# Mutating a nanobody against a Rickettsia penicillin-binding protein

The target is a Penicillin-Binding Protein family protein from Rickettsia, possibly a single domain of it.

Target sequence: MINWYHQKPKITHPLKNSIYSIKNSDNIILNAIGDNKTNNIFWFVNNELIAVAKPNEAVKWKAKIGEFVIRAINDSGQSDSVKIYIKY

Starting nanobody, numbered sequentially along the chain: QVQLVETGGGLVQAGGSLRLSCAASGRTSSITVMAWFRQAPGTEREFVALIIRYGFANYADSVKGRFVISRDNDKNMAYLQMNSLKSEDTAIYYCGALEYGSYRQVQVAEEYDYWGQGTQVTVSS

Backbone model:
Amino acid sequence: MINWYHQKPKITHPLKNSIYSIKNSDNIILNAIGDNKTNNIFWFVNNELIAVAKPNEAVKWKAKIGEFVIRAINDSGQSDSVKIYIKY
Amino acid sequence: QVQLVETGGGLVQAGGSLRLSCAASGRTSSITVMAWFRQAPGTEREFVALIIRYGFANYADSVKGRFVISRDNDKNMAYLQMNSLKSEDTAIYYCGALEYGSYRQVQVAEEYDYWGQGTQVTVSS
């Protein structure tokens, strides 16, 4: 028997462990691919819900200096996350 | 269409509590986020709290630890329990709802599809 997992979100941007300079970035673009049957991606930055969007729909998050976990969660509770760094 | 009606506002002493209710009616199955915003005179609507269908909630820093949002999906209700009230909490409180759809910034008032008429909360010293 083949056990098909639902296609969980995959964050395509930002790339994990990316480093940004606050001087060069006002916003970080967030994007994820996912299951076409899934209608929402809930976007979290350090456990704060900032946006809801569809898969493959870019979201803007205002950059701040620090370390951040970007998490995408779909309607089925499946998730992906990446850590990024924003410095001066 | 979705209609939202707030109740539970009033006058309360500093340090006291109030519970606001937001009743949703109409096409409520399309609602993905319910939220409370507030507006004091001369200011813009400011985010207070939000809750998604699965019960996950976020709060503005100014109310964390004092306010609790909850949701009863069967009754199409959202509640805001406000404890340890301060004079700076005085405002009109609005219930907002986001419908399922395209990209929305969930803490931005202009992104919300539906609003109630608001309920006044006045905190006296």
């Amino acid at each position: 028997m083949i056990n098909w997992y639902h296609q969980k979100p995959k964050i395509t941007h930002p790339l994990k462990n990316s480093i940004y300079s606050i001087k060069n970035s006002d916003n970080i673009i967030l994007n994820a691919i996912g299951d076409n049957k899934t209608n929402n991606i809930f976007w979290f930055v350090n456990n704060e819900l900032i946006a809801v969007a569809k898969p493959n729909e870019a979201v803007k998050w205002k950059a701040k200096i620090g370390e951040f976990v970007i998490r995408a969660i779909n309607d089925s509770g499946q998730s992906d996350s990446v850590k990024i760094y924003i410095k001066y | 269409q979705v209609q939202l009606v707030e109740t539970g506002g009033g006058l309360v002493q500093a340090g006291g509590s109030l519970r606001l209710s937001c009743a949703a009616s109409g096409r409520t199955s399309s609602i993905t986020v319910m939220a409370w915003f507030r507006q004091a005179p001369g200011t813009e609507r400011e985010f207070v709290a939000l809750i998604i269908r699965y019960g996950f909630a976020n709060y503005a820093d100014s109310v964390k630890g004092r306010f609790v949002i909850s949701r009863d999906n069967d009754k199409n209700m959202a509640y805001l329990q406000m404890n340890s009230l301060k004079s700076e909490d005085t405002a009109i409180y609005y219930c907002g709802a986001l419908e399922y759809g395209s990209y929305r910034q969930v803490q931005v008032a202009e992104e919300y599809d539906y609003w109630g008429q608001g309920t006044q909360v006045t905190v006296s010293s």

All structures here, and all judgments of whether a mutation helps or hurts binding, are computed rather than measured.

## CDR3 on the target's strand and loops

We begin with p.Arg104Thr. Binder Arg104 rests on target Val52, and their backbones hydrogen-bond. The prediction amounts to a large setback. The variant cannot be placed reliably, and a backbone bond alone does not explain why the side chain should matter so much.

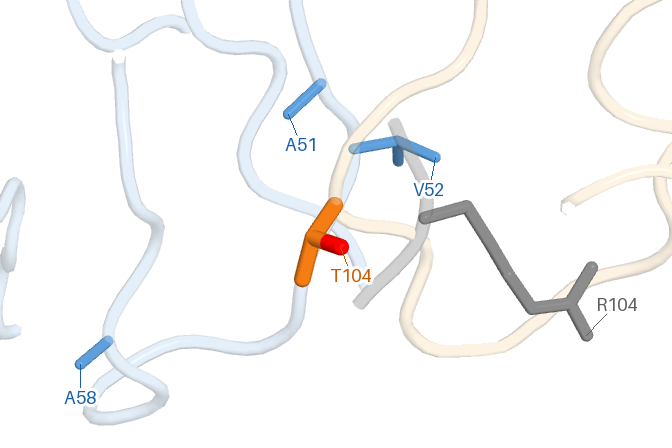
Binder p.Arg104Thr overlaid on the earlier pose near target Val52, with the old side chain gray, the new one orange and target residues blue. The close-ups each come from a single predicted structure, whose polar contacts are dashed; only those that persist from model to model count as bonds in the text.

Next, p.Val106Tyr replaces a valine that lies across target Leu49 to Val52 and pairs backbones with Ile50. Per the model, it probably impairs recognition severely. No dependable pose emerges, perhaps because a ring cannot fit where the chains run so close.

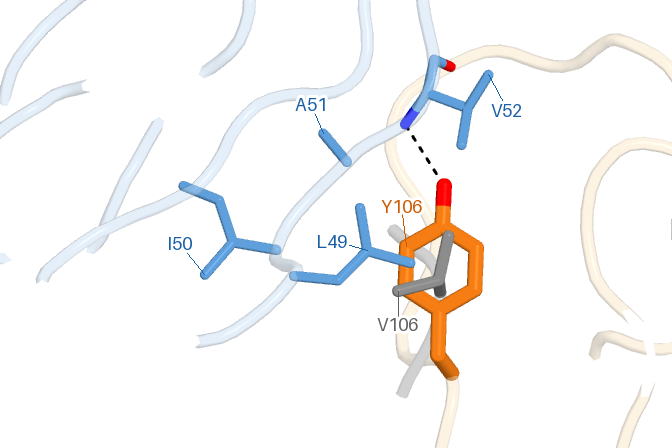
Binder p.Val106Tyr beside target Leu49 to Val52.

Binder Tyr100 leans on target Asn40. What p.Tyr100Arg does to predicted binding is leave it about as is, so we keep the starting design. Arginine only grazes target Thr38 to Asn40 and Asp75, suggesting that the ring is dispensable.

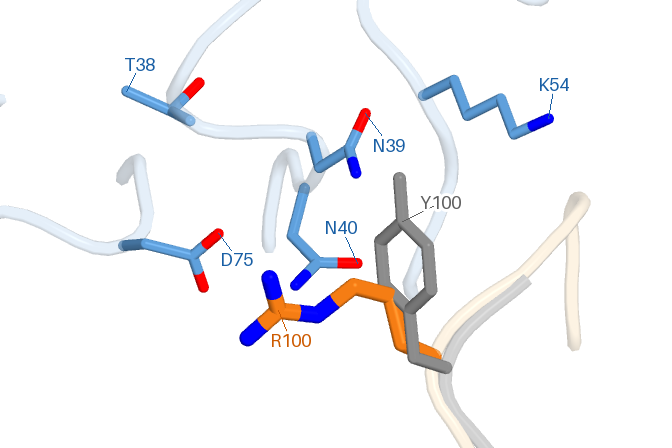
Binder p.Tyr100Arg near target Asn40 and Asp75.

## CDR2 and its CDR3 neighbours

In CDR2, p.Asn58Gln lengthens a side chain that touches target Glu48 and Leu49 and hydrogen-bonds to the Leu49 backbone. With it, the binder is predicted to hold the target more firmly, and this variant becomes the current lead. Those contacts persist, while binder Tyr100 gains a bond to the target Asn39 backbone. The extra methylene may let the amide reach Leu49 more comfortably.

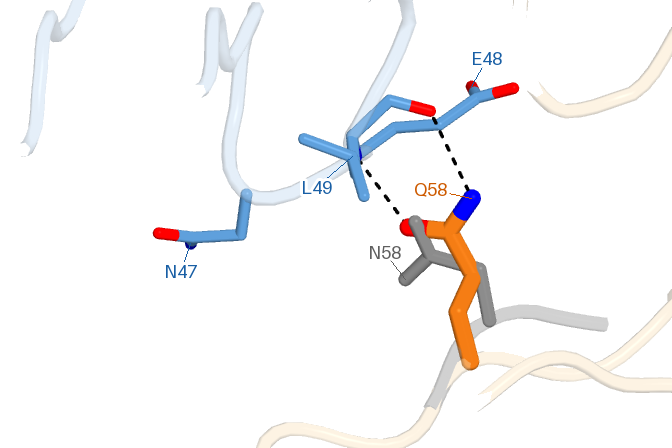
Binder p.Asn58Gln beside target Glu48 and Leu49.

Binder Tyr100 now lies along target Thr38 to Asn40. Introducing p.Tyr100Asp roughly keeps the computed affinity and is not adopted. Aspartate forms a salt bridge with target Lys54, which may just repay the lost packing and hydrogen bond.

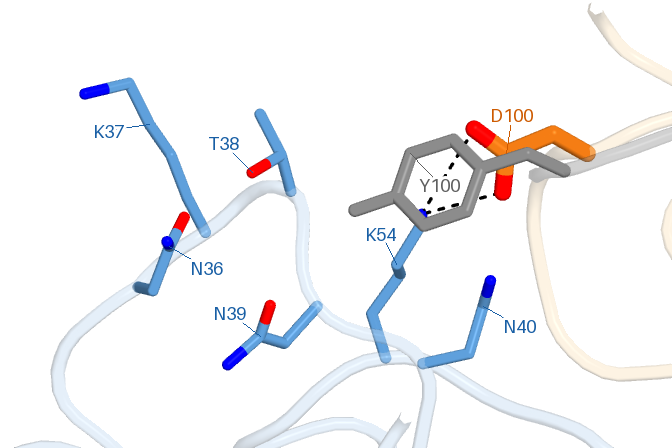
Binder p.Tyr100Asp with target Asn39, Asn40 and Lys54.

The next variant pairs p.Tyr54Phe, at a residue resting on target Asp75, with p.Gln105Tyr, at one skimming target Ile50 and Ala51. In sum, the pair is a predicted improvement, and both enter the current lead. Binder Phe54 adds packing on target Phe42, while Tyr105 lies against target Lys60 and bonds to its backbone, as binder Tyr103 formerly did. Either ring could be responsible.

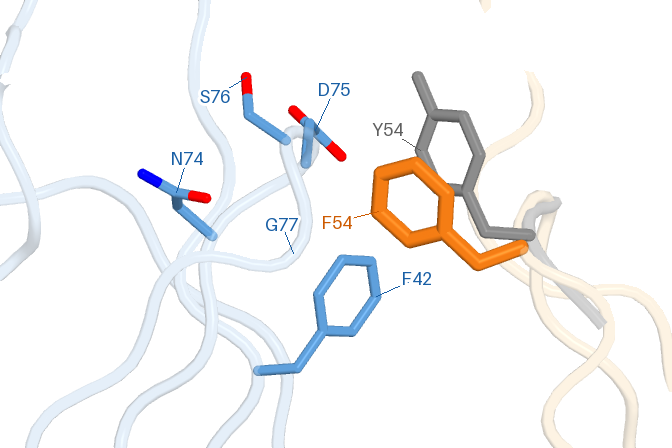
Binder p.Tyr54Phe near target Phe42 and Asp75.

Now p.Tyr103Ile comes with p.Val106Phe. Binder Tyr103 covers target Ala53, Glu57 and Val59, bonding to Glu57 through its own backbone, and Val106 still pairs with target Ile50. According to the model, recognition probably suffers badly. Ile103 retains only Val59, and Phe106 keeps its packing but loses the backbone bond. That echoes the earlier tyrosine at 106, though either mutation could be to blame.

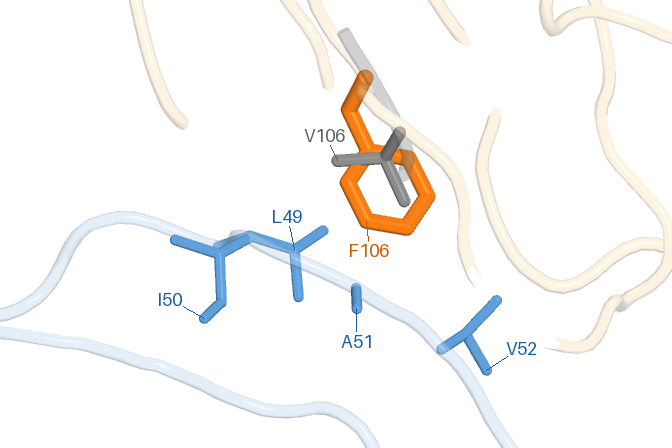
Binder p.Val106Phe over target Leu49 to Val52.

The reversion p.Gln58Asn shortens the binder amide at target Glu48 and Leu49. Its predicted effect is to weaken binding greatly, so glutamine stays. Asparagine makes the same contacts, which leaves the size of the loss unexplained.

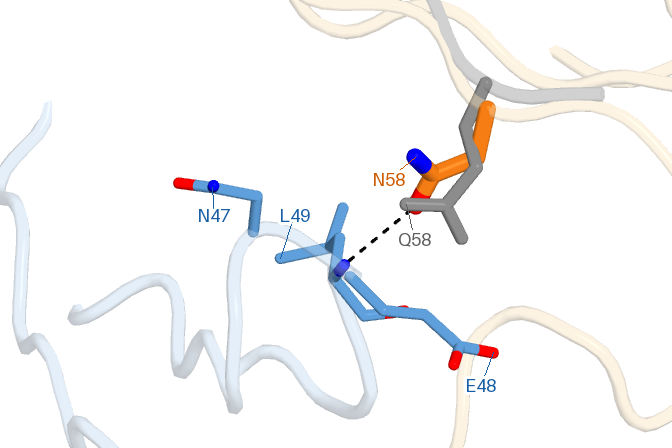
Binder p.Gln58Asn beside target Glu48 and Leu49.

## CDR1 and the CDR3 approach to target Val52 and Glu57

Binder Ser102 only brushes target Lys54 and Glu57. With p.Ser102Lys, the modelled hold on the target is far looser. Lysine skims target Val52 and Glu57 without forming a salt bridge; its length may disturb the loop, or target Lys54 may repel it.

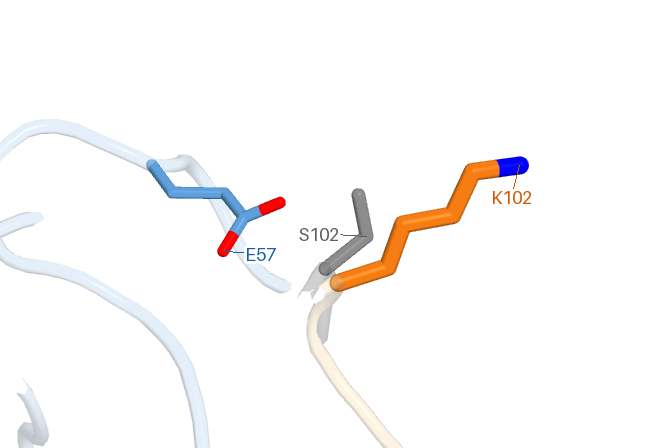
Binder p.Ser102Lys near target Glu57.

Then p.Thr32Ser, in CDR1 against target Asn40, is combined with p.Arg104Leu, at the backbone bond to target Val52. Introducing both sharply lowers the expected affinity. The pose again becomes uncertain, as with threonine at 104, which casts suspicion on losing arginine without clearing Ser32.

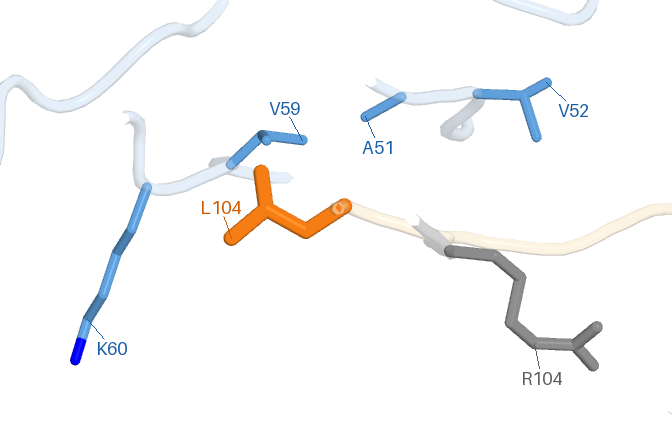
Binder p.Arg104Leu overlaid on the earlier pose near target Val52 and Val59.

Back at the serine beside target Lys54 and Glu57, we have p.Ser102Tyr. The computed verdict is a major setback. Tyrosine, like lysine, merely grazes target Val52 and Glu57. Since it is uncharged, bulk is the likelier shared problem.

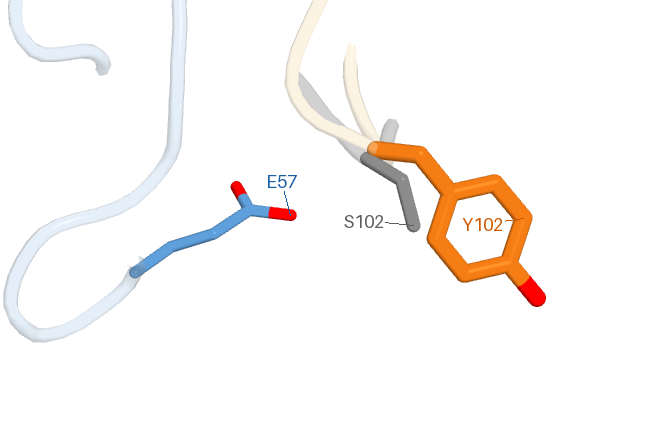
Binder p.Ser102Tyr near target Glu57.

## Around target Leu49 and Val59

Binder Leu50 sits against target Leu49. Per the model, p.Leu50Ile probably leaves recognition intact, and the current lead stands. Isoleucine makes lighter contact, so snug packing here seems unnecessary.

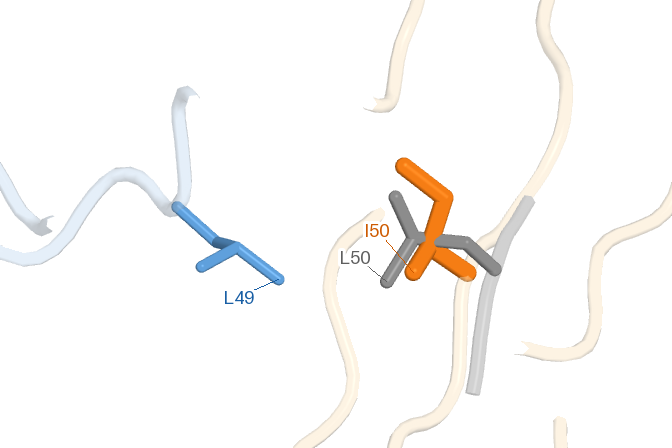
Binder p.Leu50Ile beside target Leu49.

With p.His as the incoming residue type, p.Gln58His replaces the amide bonded to the target Leu49 backbone. What this does to modelled binding is weaken it considerably. Histidine still touches target Glu48 and Leu49 but lacks the bond, and binder Phe56 trades target Phe44 for Ile73. Binder Gln107 picks up a bond to the Leu49 backbone, apparently without compensating.

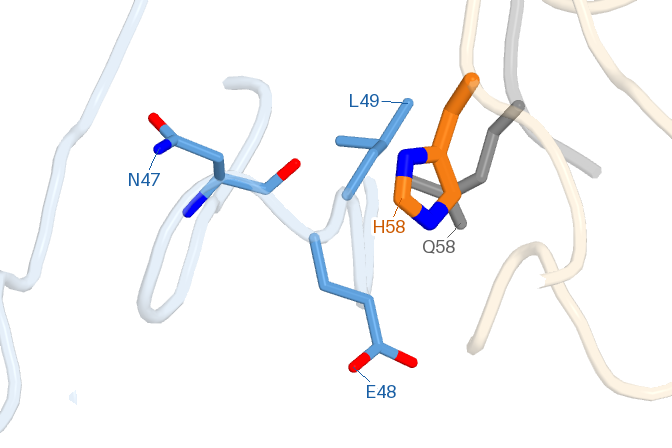
Binder p.Gln58His beside target Glu48 and Leu49.

Next, p.Tyr103Phe removes the hydroxyl from the ring over target Ala53, Glu57 and Val59. The binder is now expected to grip more firmly, making this the current lead. Phe103 keeps the backbone bond to Glu57 and exchanges Ala53 for Ala51, while binder Tyr100 leaves target Lys54 and bonds to Asp75. A plain ring probably suits this largely nonpolar patch, especially as the hydroxyl's likely partner, the target Lys60 backbone, is already bonded to binder Tyr105.

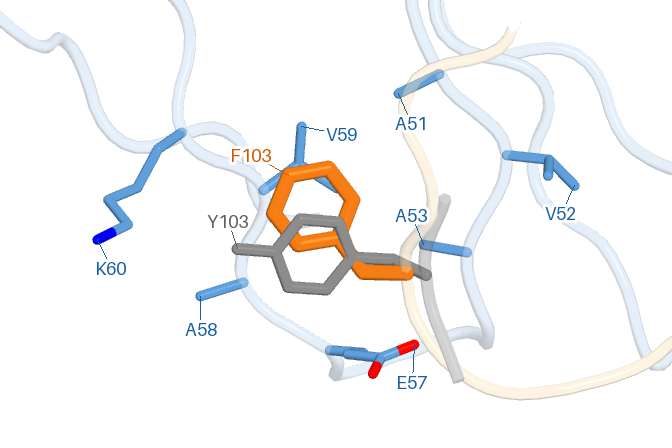
Binder p.Tyr103Phe among target Ala51, Ala53, Glu57 and Val59.

Binder Gln58 still engages target Glu48 and Leu49. Introducing p.Gln58Val lowers predicted affinity steeply. Valine touches only Leu49 and cannot hydrogen-bond through its side chain, and binder Tyr100 loses target Asp75. Together with asparagine and histidine, this suggests that both reach and a well-placed amide matter.

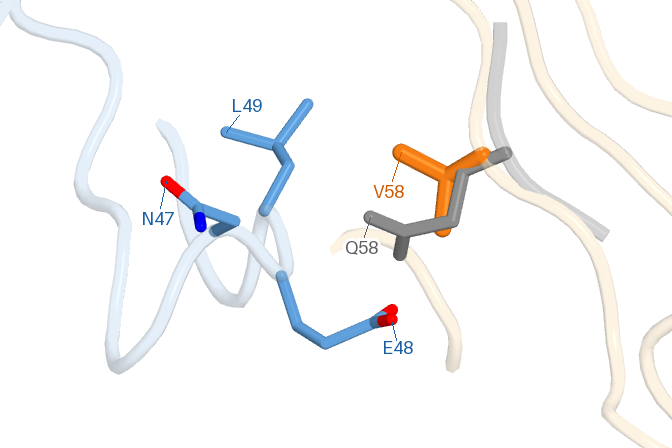
Binder p.Gln58Val beside target Glu48 and Leu49.

At the ring covering target Ala51, Glu57 and Val59, we try p.Phe103Met. The prediction is a neutral change, and phenylalanine stays. Methionine packs on Ala53, Glu57 and Val59 and preserves the backbone bond, so a sizeable hydrophobe seems sufficient.

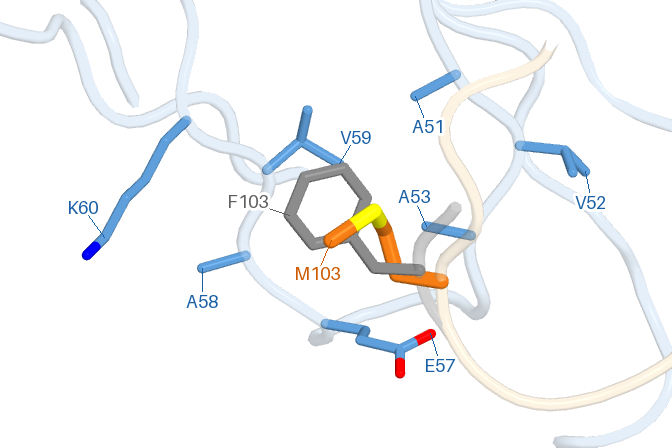
Binder p.Phe103Met among target Ala51, Ala53, Glu57 and Val59.

## Around target Lys54 and Asp75

Binder Gly101 passes lightly by target Ala53, Lys54 and Glu57. In the model, p.Gly101Ala probably does serious harm to recognition. Alanine brushes only Lys54, and binder Tyr100 loses target Asp75. The loop may need glycine's conformational freedom or its lack of a side chain.

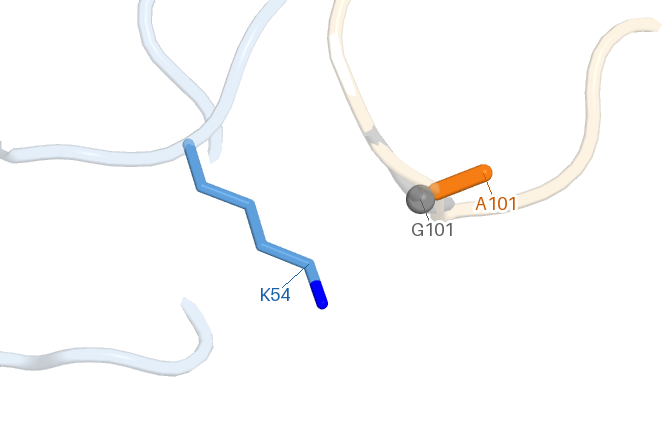
Binder p.Gly101Ala near target Lys54.

Next, p.Thr32Val alters a residue skimming target Asn40 and Phe42, while p.Tyr100Asp removes the ring on target Asn39, Asn40 and Asp75. Together they leave computed binding about as it is, and neither is kept. Val32 packs more closely on Asn40 and Phe42, and Asp100 again pairs with target Lys54, plausibly offsetting the lost tyrosine contacts.

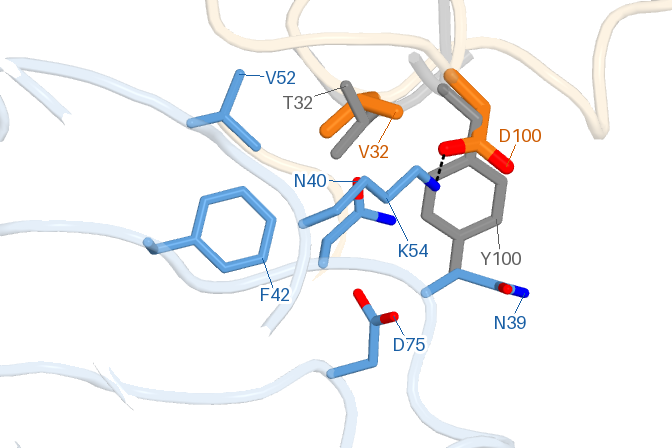
Binder p.Thr32Val and p.Tyr100Asp with target Asn40, Phe42, Lys54 and Asp75.

Another pairing joins p.Leu50Ile, against target Leu49, with p.Gly101Val, beside target Ala53, Lys54 and Glu57. With these, the binder is predicted to hold on much less firmly. Ile50 and Val101 only graze Leu49 and Lys54 respectively, and binder Tyr100 again loses target Asp75. Valine is the likelier cause, since Ile50 was tolerated earlier and even alanine at 101 was not.

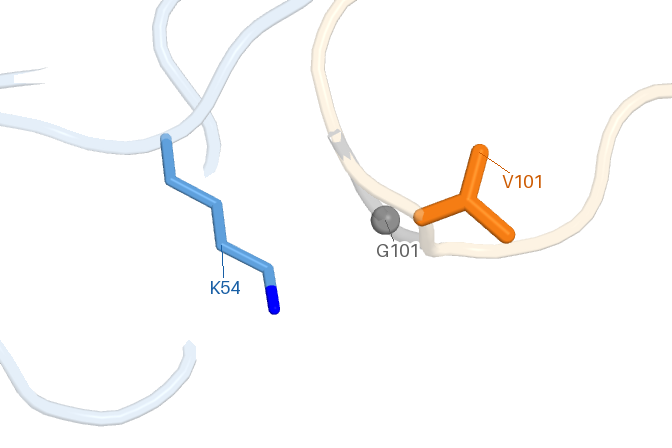
Binder p.Gly101Val near target Lys54.

## The interface as a whole

The best design carries p.Tyr54Phe, p.Asn58Gln, p.Tyr103Phe and p.Gln105Tyr. It is predicted to bind far better than the start, with a confidently modelled interface.

Final sequence: QVQLVETGGGLVQAGGSLRLSCAASGRTSSITVMAWFRQAPGTEREFVALIIRFGFAQYADSVKGRFVISRDNDKNMAYLQMNSLKSEDTAIYYCGALEYGSFRYVQVAEEYDYWGQGTQVTVSS

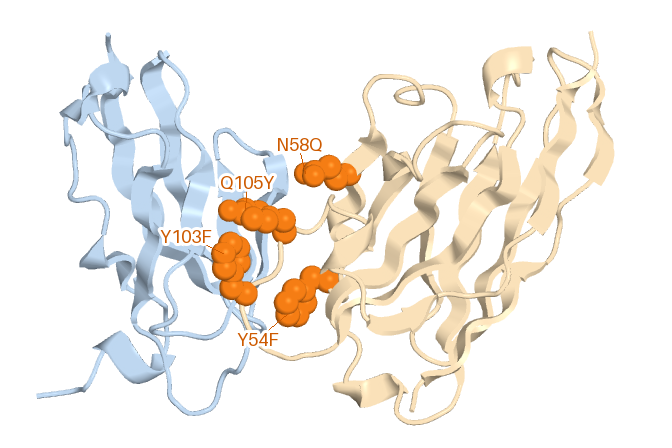
The final complex, with the target pale blue, the binder pale orange and the mutated side chains as orange spheres.

The predictions favor a CDR3 that pairs its backbone with target Ile50 and Val52, keeping Arg104 and a compact Val106. Binder position 103 wants phenylalanine or methionine over target Val59, and position 58 wants glutamine bonded to the target Leu49 backbone. Phe54 on target Phe42 and Tyr105 on target Lys60 are favored as a pair. Binder Ile52 and Phe56, on target Phe42 and Phe44, and Gln107, at target Glu48, complete the interface but remain untested.

There is latitude at binder position 100, which accepts tyrosine, arginine or aspartate, and at 50, which accepts leucine or isoleucine. The models argue against rings at 106, replacing Arg104 or Gln58, and adding bulk at Gly101 or Ser102, small residues that scarcely touch the target yet appear to matter for the loop's fit.